# Substitutions in a minibinder against an Smr domain-containing protein

The target is an Smr domain-containing protein from a marine sediment metagenome, or possibly one domain of it: MVKVDLHGLTLADAVSEVDREINHNFIQEIEDRRIEFVTGWGNVLQPGVREYLSEHPLVKEIRADGASLRILLEDL

The starting design is a 74-residue minibinder: SIEELLKQYARLLVEMQQAGRIDLDEETMREKGRRLYERIAEKSGGLTAEEFAAKHGVTLEDFIAQIREVLANQ

The predicted pose of the binder on its target:
């Protein structure tokens, strides 16, 4: 499972990274549709990234796990 | 905008073909285009494809035509 560290980023930069990693999963030879985004324990980044992911058409499932968000992507 | 969003997903499908992940023949283009369009409609307020098309003025066929156009401009 790919692990992406978003800790320390602004929300805008974190959303850009999330989008890039999702698209990369579909374009590259990555069979694992799971991604972990490490957000940390702050009150801004995890809720903001979770909200973005909840509205993303390619995101099938989201699970918060401590300082991380773990997602499962759709099969296209 | 919705048009920009749809164009981004049309480009993603074409990039997947360029990378050898899928083959976008007409049947595949319609199947994957429809599935993706329906997901976009659902995430845009829980809409059906018909409701989404009525609200935004961009039909499923418009989206498939956009995929076809992006593919042709490779």
């Amino acid at each position: 499972m790919v692990k992406v560290d978003l800790h320390g980023l602004t929300l805008a930069d974190a959303v850009s990274e999330v989008d890039r990693e999702i698209n990369h999963n579909f374009i590259q030879e990555i069979e694992d549709r799971r991604i972990e985004f490490v957000t940390g324990w702050g009150n801004v980044l995890q809720p903001g990234v979770r909200e973005y992911l909840s509205e993303h058409p390619l995101v099938k499932e989201i699970r918060a796990d401590g300082a991380s968000l773990r997602i499962l992507l759709e099969d296209l | 905008s919705i048009e920009e969003l749809l164009k981004q997903y049309a480009r993603l499908l074409v990039e997947m073909q360029q990378a050898g992940r899928i083959d976008l023949d007409e049947e595949t283009m319609r199947e994957k285009g429809r599935r993706l369009y329906e997901r976009i409609a659902e995430k845009s307020g829980g809409l059906t494809a018909e409701e989404f098309a009525a609200k935004h003025g961009v039909t499923l066929e418009d989206f498939i035509a956009q995929i076809r156009e992006v593919l042709a401009n490779q």

Every verdict on binding here comes from a prediction, and the structures are likewise computed rather than measured.

## L12→F and K43→P

What happens when the binder takes L12→F in helix 1 and K43→P in helix 2?

The pair is predicted to be very harmful, so the starting sequence remains the working design. Originally, L12 rests on target I27, while K43 hydrogen-bonds to the backbone of target S54. The variant cannot be placed reliably. Proline cannot donate that bond and may also distort the helix.

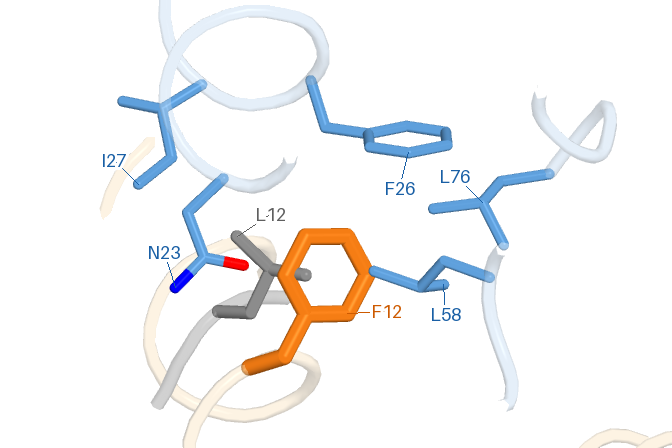
L12→F near target F26, I27 and L58, with the old side chain gray, the new one orange and target residues blue. Only one of the repeated predictions is pictured each time, with dashes for its possible hydrogen bonds; only those that persist from model to model count as bonds in the text.

## R39→S and I40→L

How does helix 2 respond to R39→S and I40→L?

This trial is predicted to be harmful and is dropped. Binder R39 bonds to the backbone of target P57 and V59 and forms a salt bridge with target E74. Serine keeps only the contacts with P57, which L40 touches as I40 did. Lost reach or altered packing could be responsible.

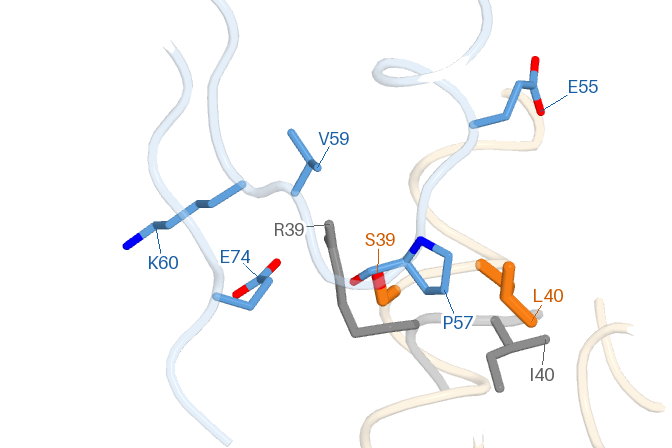
R39→S and I40→L beside target P57, V59 and E74.

## L12→I and R21→Q

What follows from L12→I together with R21→Q in the loop after helix 1?

The combination is predicted to be harmful, and neither substitution stays. Binder position 12 shifts from target I27 to F26. R21 lies along target I27, Q28 and E29 and bonds to the Q28 backbone, whereas the shorter glutamine reaches only E29. Thinner coverage of I27 is a plausible cause.

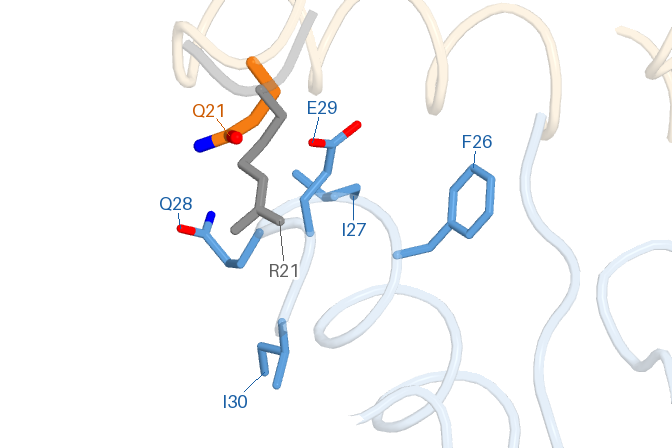
R21→Q beside target I27, Q28 and E29.

## E15→Q and R39→P

How does the binder fare with E15→Q and R39→P?

They are predicted to be severely harmful and are discarded. In the working design, E15 touches target I27 and R39 links helix 2 to target P57, V59 and E74. No dependable complex emerges for the variant. Proline is the likelier culprit, since it removes arginine's bonds and interrupts the helix's own backbone bonding.

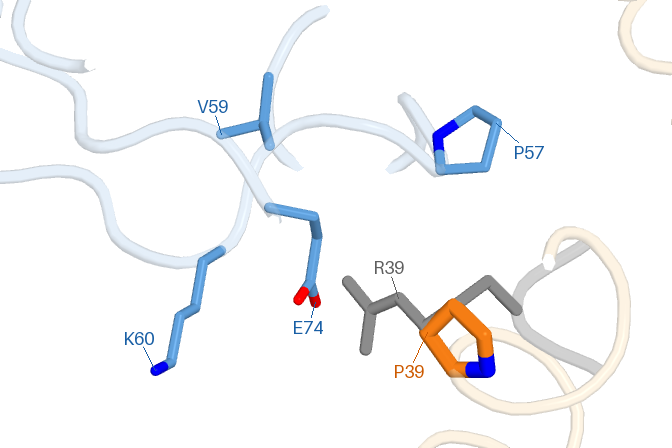
R39→P near target P57, V59 and E74.

## L12→F and L13→I

What do the neighboring substitutions L12→F and L13→I do in helix 1?

Their joint effect is predicted to be harmful, leaving the working design unchanged. Binder F12 trades target I27 for N23, F26 and L58, and position 13 loses a faint contact with target L76. Binder M16 also leaves F26, perhaps displaced by the ring. Because F12 still docks here, suspicion for the first trial falls mainly on proline.

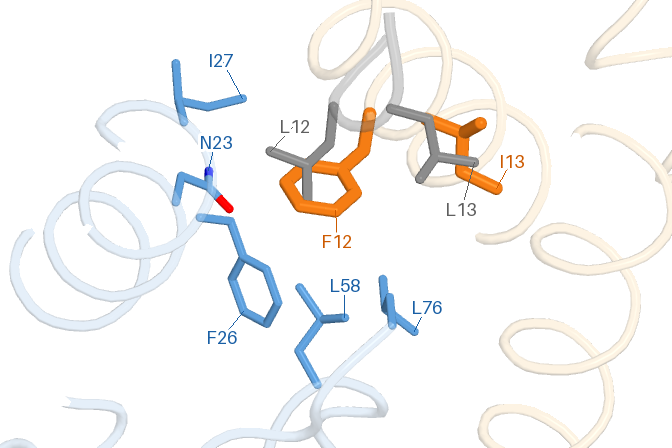
L12→F and L13→I near target N23, F26, I27 and L58.

## M16→Y and R35→I

What comes of M16→Y in helix 1 and R35→I in helix 2?

This pair is predicted to be very harmful and is set aside. Methionine touches target F26 and L76, but tyrosine keeps only F26. Isoleucine cannot reproduce arginine's salt bridge to target E74 or its bond to the D75 backbone. Binder R39 loses its backbone bonds too, suggesting a wider loosening of helix 2.

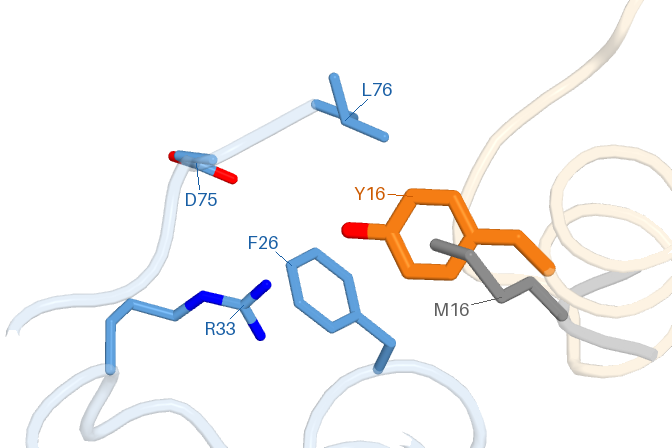
M16→Y near target F26 and L76.

## K7→E and I40→A

Do K7→E in helix 1 and I40→A in helix 2 make a difference?

They are predicted to be harmful and are not kept. Binder position 7 has no lasting contact in either form. I40 sits against target P57, which the small alanine only grazes. Lost nonpolar packing may outweigh new contacts from binder Y9 and L36, although the charge reversal could also matter.

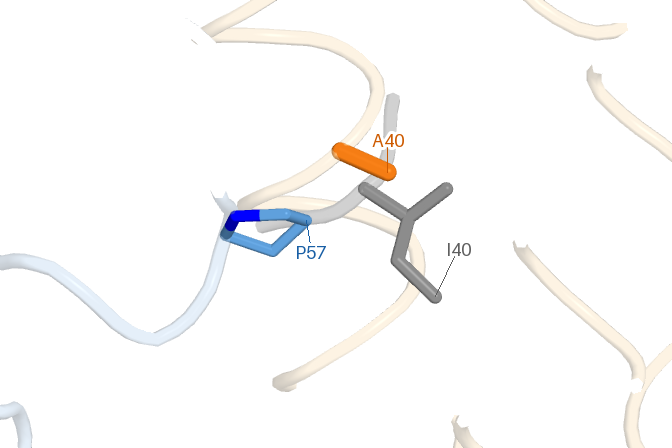
I40→A beside target P57.

## L12→R and R39→Y

What if the binder receives L12→R and R39→Y?

The change is predicted to be highly harmful and is rejected. With no trustworthy placement of the variant, only the old contacts offer clues. Arginine puts a charge where leucine meets the nonpolar target I27, and tyrosine cannot replace the salt bridge to target E74.

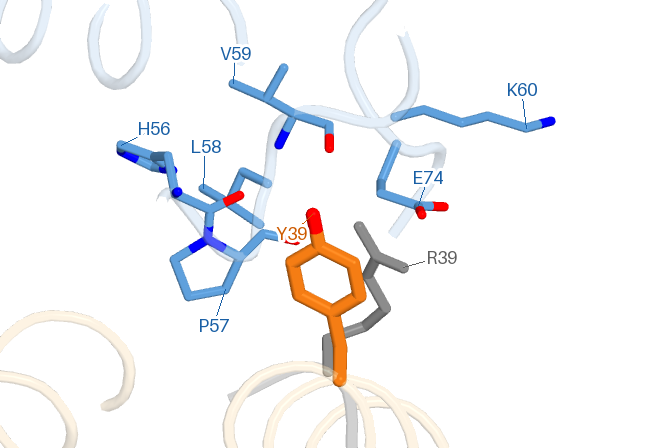
R39→Y, laid onto the earlier design's pose, near target P57, V59 and E74.

## R21→P and L36→T

How do R21→P in the loop and L36→T in helix 2 turn out?

Together they are predicted to be very harmful, so the working design stands. Proline retains target E29 but gives up I27 and Q28, including the backbone bond, and may constrain the loop. Binder position 36 merely swaps a glancing contact with target L58 for one with L76, though threonine may also destabilize the helix.

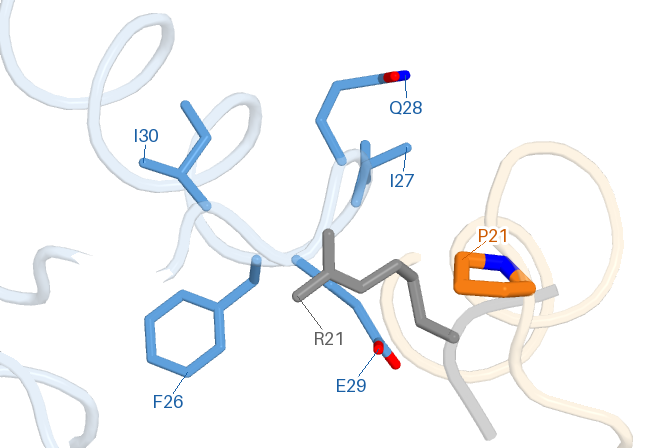
R21→P beside target I27, Q28 and E29.

## Y9→F and R35→K

What is the effect of Y9→F in helix 1 with R35→K in helix 2?

The pair is predicted to be helpful, and both enter the working design. Binder F9 covers target H56, P57 and L58 just as tyrosine does, so the hydroxyl appears dispensable. K35 keeps the bond to the backbone of target D75 but loses the E74 salt bridge. These contacts do not explain the gain.

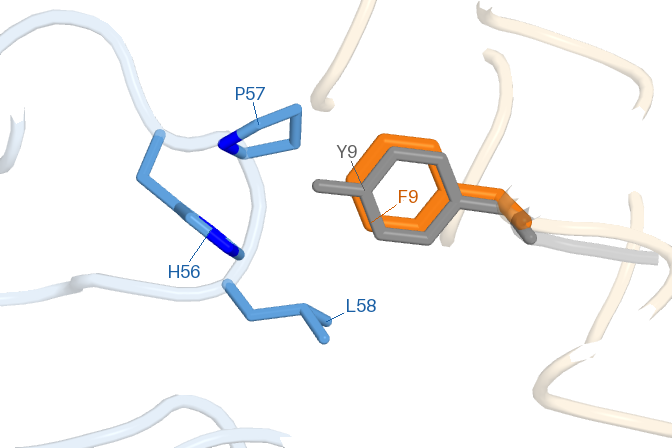
Y9→F beside target H56, P57 and L58.

## M16→R and R39→N

Where do M16→R and R39→N take the new working design?

They are predicted to be helpful and are carried forward. Methionine offers only packing against target F26 and L76. Arginine hydrogen-bonds to the backbone of both, lies against target F26 and I27, and forms a salt bridge with target E29. Binder N39 keeps the backbone bond to target P57 but loses the V59 bond and E74 salt bridge. The network around R16 probably outweighs those losses, though the trial does not separate the substitutions.

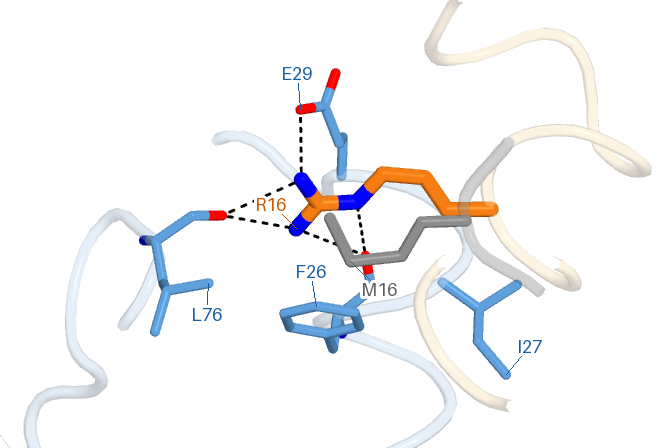
M16→R among target F26, I27, E29 and L76.

## L12→I and R16→W

How does helix 1 handle L12→I and R16→W?

This trial is predicted to be severely harmful and is abandoned. Binder L12 now touches target N23, F26 and I27, next to the bonds made by R16, while the variant finds no convincing bound position. Rigid, neutral tryptophan cannot form the salt bridge to target E29, and isoleucine's branching may fit less well.

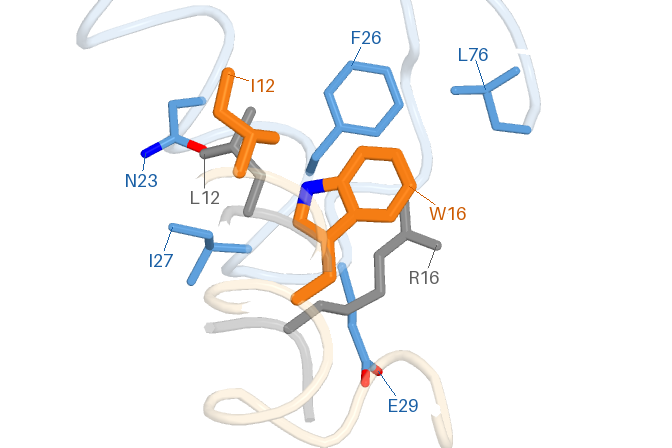
R16→W and L12→I near target F26, I27, E29 and L76.

## L12→A and L36→K

What results from combining L12→A with L36→K?

The combination is predicted to be very harmful, and both leucines remain. They cover target N23, F26 and I27 from helix 1 and target L76 from helix 2. The variant's docking is uncertain, but alanine probably leaves a gap, while lysine brings charge to a nonpolar contact.

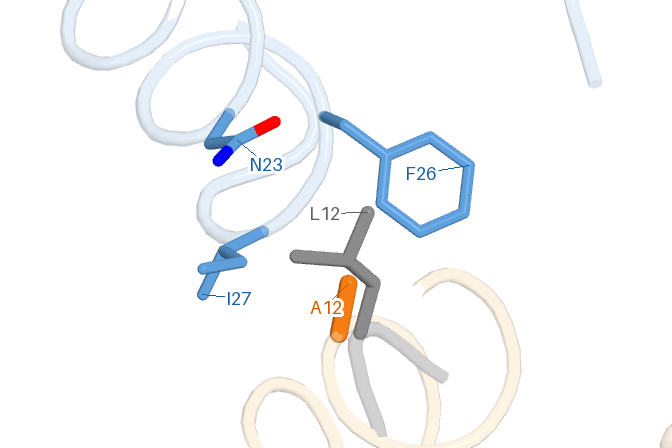
L12→A, laid onto the earlier design's pose, near target N23, F26 and I27.

## K35→R and N39→A

What do K35→R and N39→A bring to helix 2?

These substitutions are predicted to be helpful and join the working design. The restored R35 touches target L76, as lysine does, and regains the D75 backbone bond that lapsed when R16 and N39 arrived. A39 exchanges a hydrogen bond to target P57 for packing against it. Binder F9 and L36 also pick up target H56 and F26, respectively. Small, helix-favoring alanine may allow a closer fit, but either substitution could drive the gain.

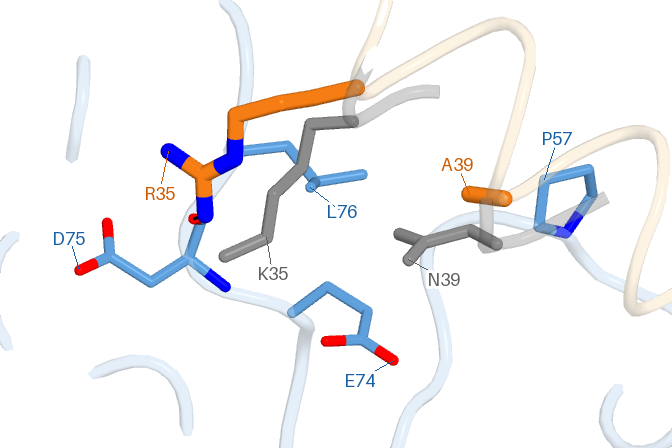
N39→A and K35→R near target P57, D75 and L76.

## F9→Y and K43→L

How does the design behave with F9→Y and K43→L?

The pair is predicted to be highly harmful and is not adopted. Binder K43 bonds to the backbone of target H56 and V59, which leucine's side chain cannot do. The binder docks differently, with L43 against target H24, I27 and Q28, and Y9 trading target H56 for F26. Since tyrosine fits the original arrangement, losing lysine is the more likely cause.

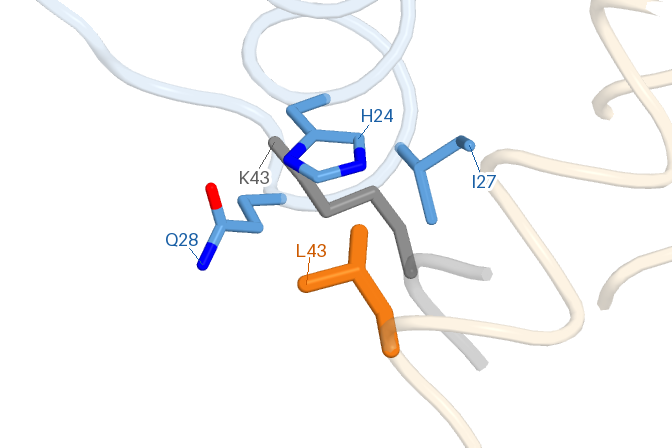
K43→L near target H24, I27 and Q28, with the old binder laid onto the new pose.

## L12→T and R35→V

What happens with two β-branched replacements, L12→T and R35→V?

They are predicted to be harmful, so neither is retained. Binder T12 keeps target F26 and I27 but no longer reaches N23. V35 still touches target L76 but cannot bond to the D75 backbone, and binder L36 leaves target F26. The shorter side chains seem to preserve only part of the fit.

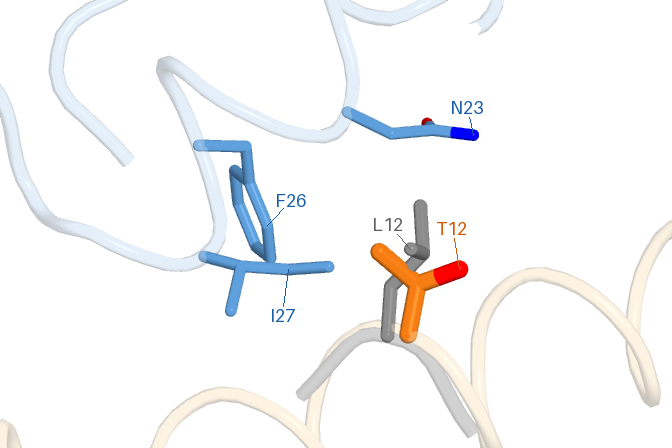
L12→T beside target N23, F26 and I27.

## R16→A and V70→L

What follows from R16→A in helix 1 and V70→L in helix 4?

The change is predicted to be very harmful and is dropped. No reliable complex is modelled. Binder V70 has no persistent contact with the target, whereas alanine removes R16's bonds to target F26, E29 and L76. That loss is the probable cause, though L70 could affect the fold.

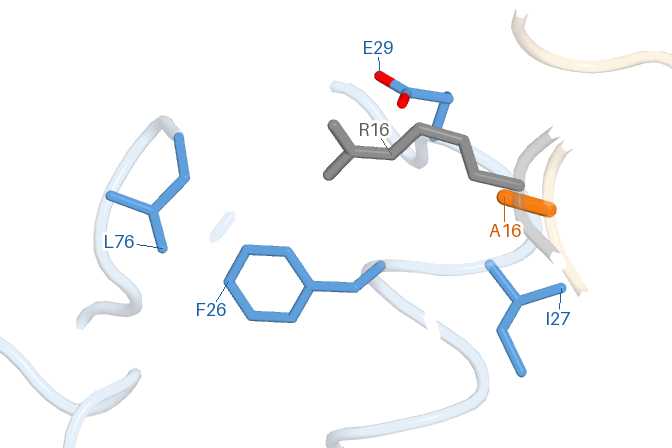
R16→A among target F26, I27, E29 and L76.

## What this target wants from a binder

The best design carries Y9→F, M16→R and R39→A and is predicted to bind far better than the start, with a confidently modelled interface: SIEELLKQFARLLVERQQAGRIDLDEETMREKGRRLYEAIAEKSGGLTAEEFAAKHGVTLEDFIAQIREVLANQ

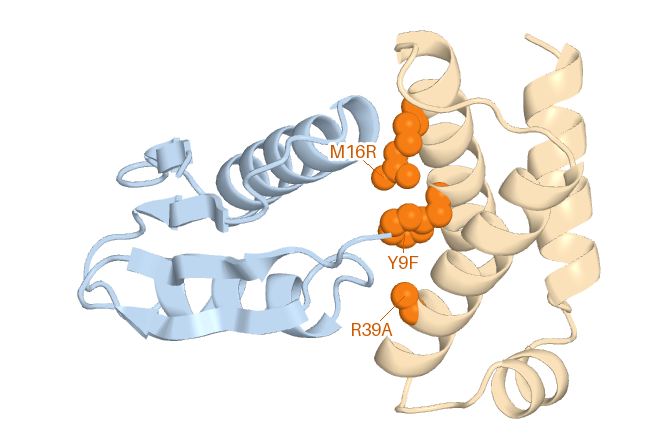
The final complex, with the target pale blue, the binder pale orange and side chains that differ from the start as orange spheres.

The predictions favor nonpolar cover on two target patches. Against target H56, P57 and L58, the binder places phenylalanine at 9, with alanine at 39 and isoleucine at 40 also meeting P57. Around target F26 and I27, it uses leucines at 12 and 36, supported by E15.

Around these patches, the predictions favor long, positive side chains that donate hydrogen bonds to the target's backbone. Binder R16 reaches target F26 and L76 while pairing with E29, R21 reaches target Q28, R35 reaches target D75, and K43 reaches target H56 and V59. A salt bridge to target E74 appears unnecessary.

Because substitutions come in pairs, each preference is an inference. On that basis, the changes to avoid are proline in helix 2 or the contacting loop, replacement of either interface leucine, shrinking I40, and removal of the hydrogen-bond donors at binder positions 16, 21, 35 and 43.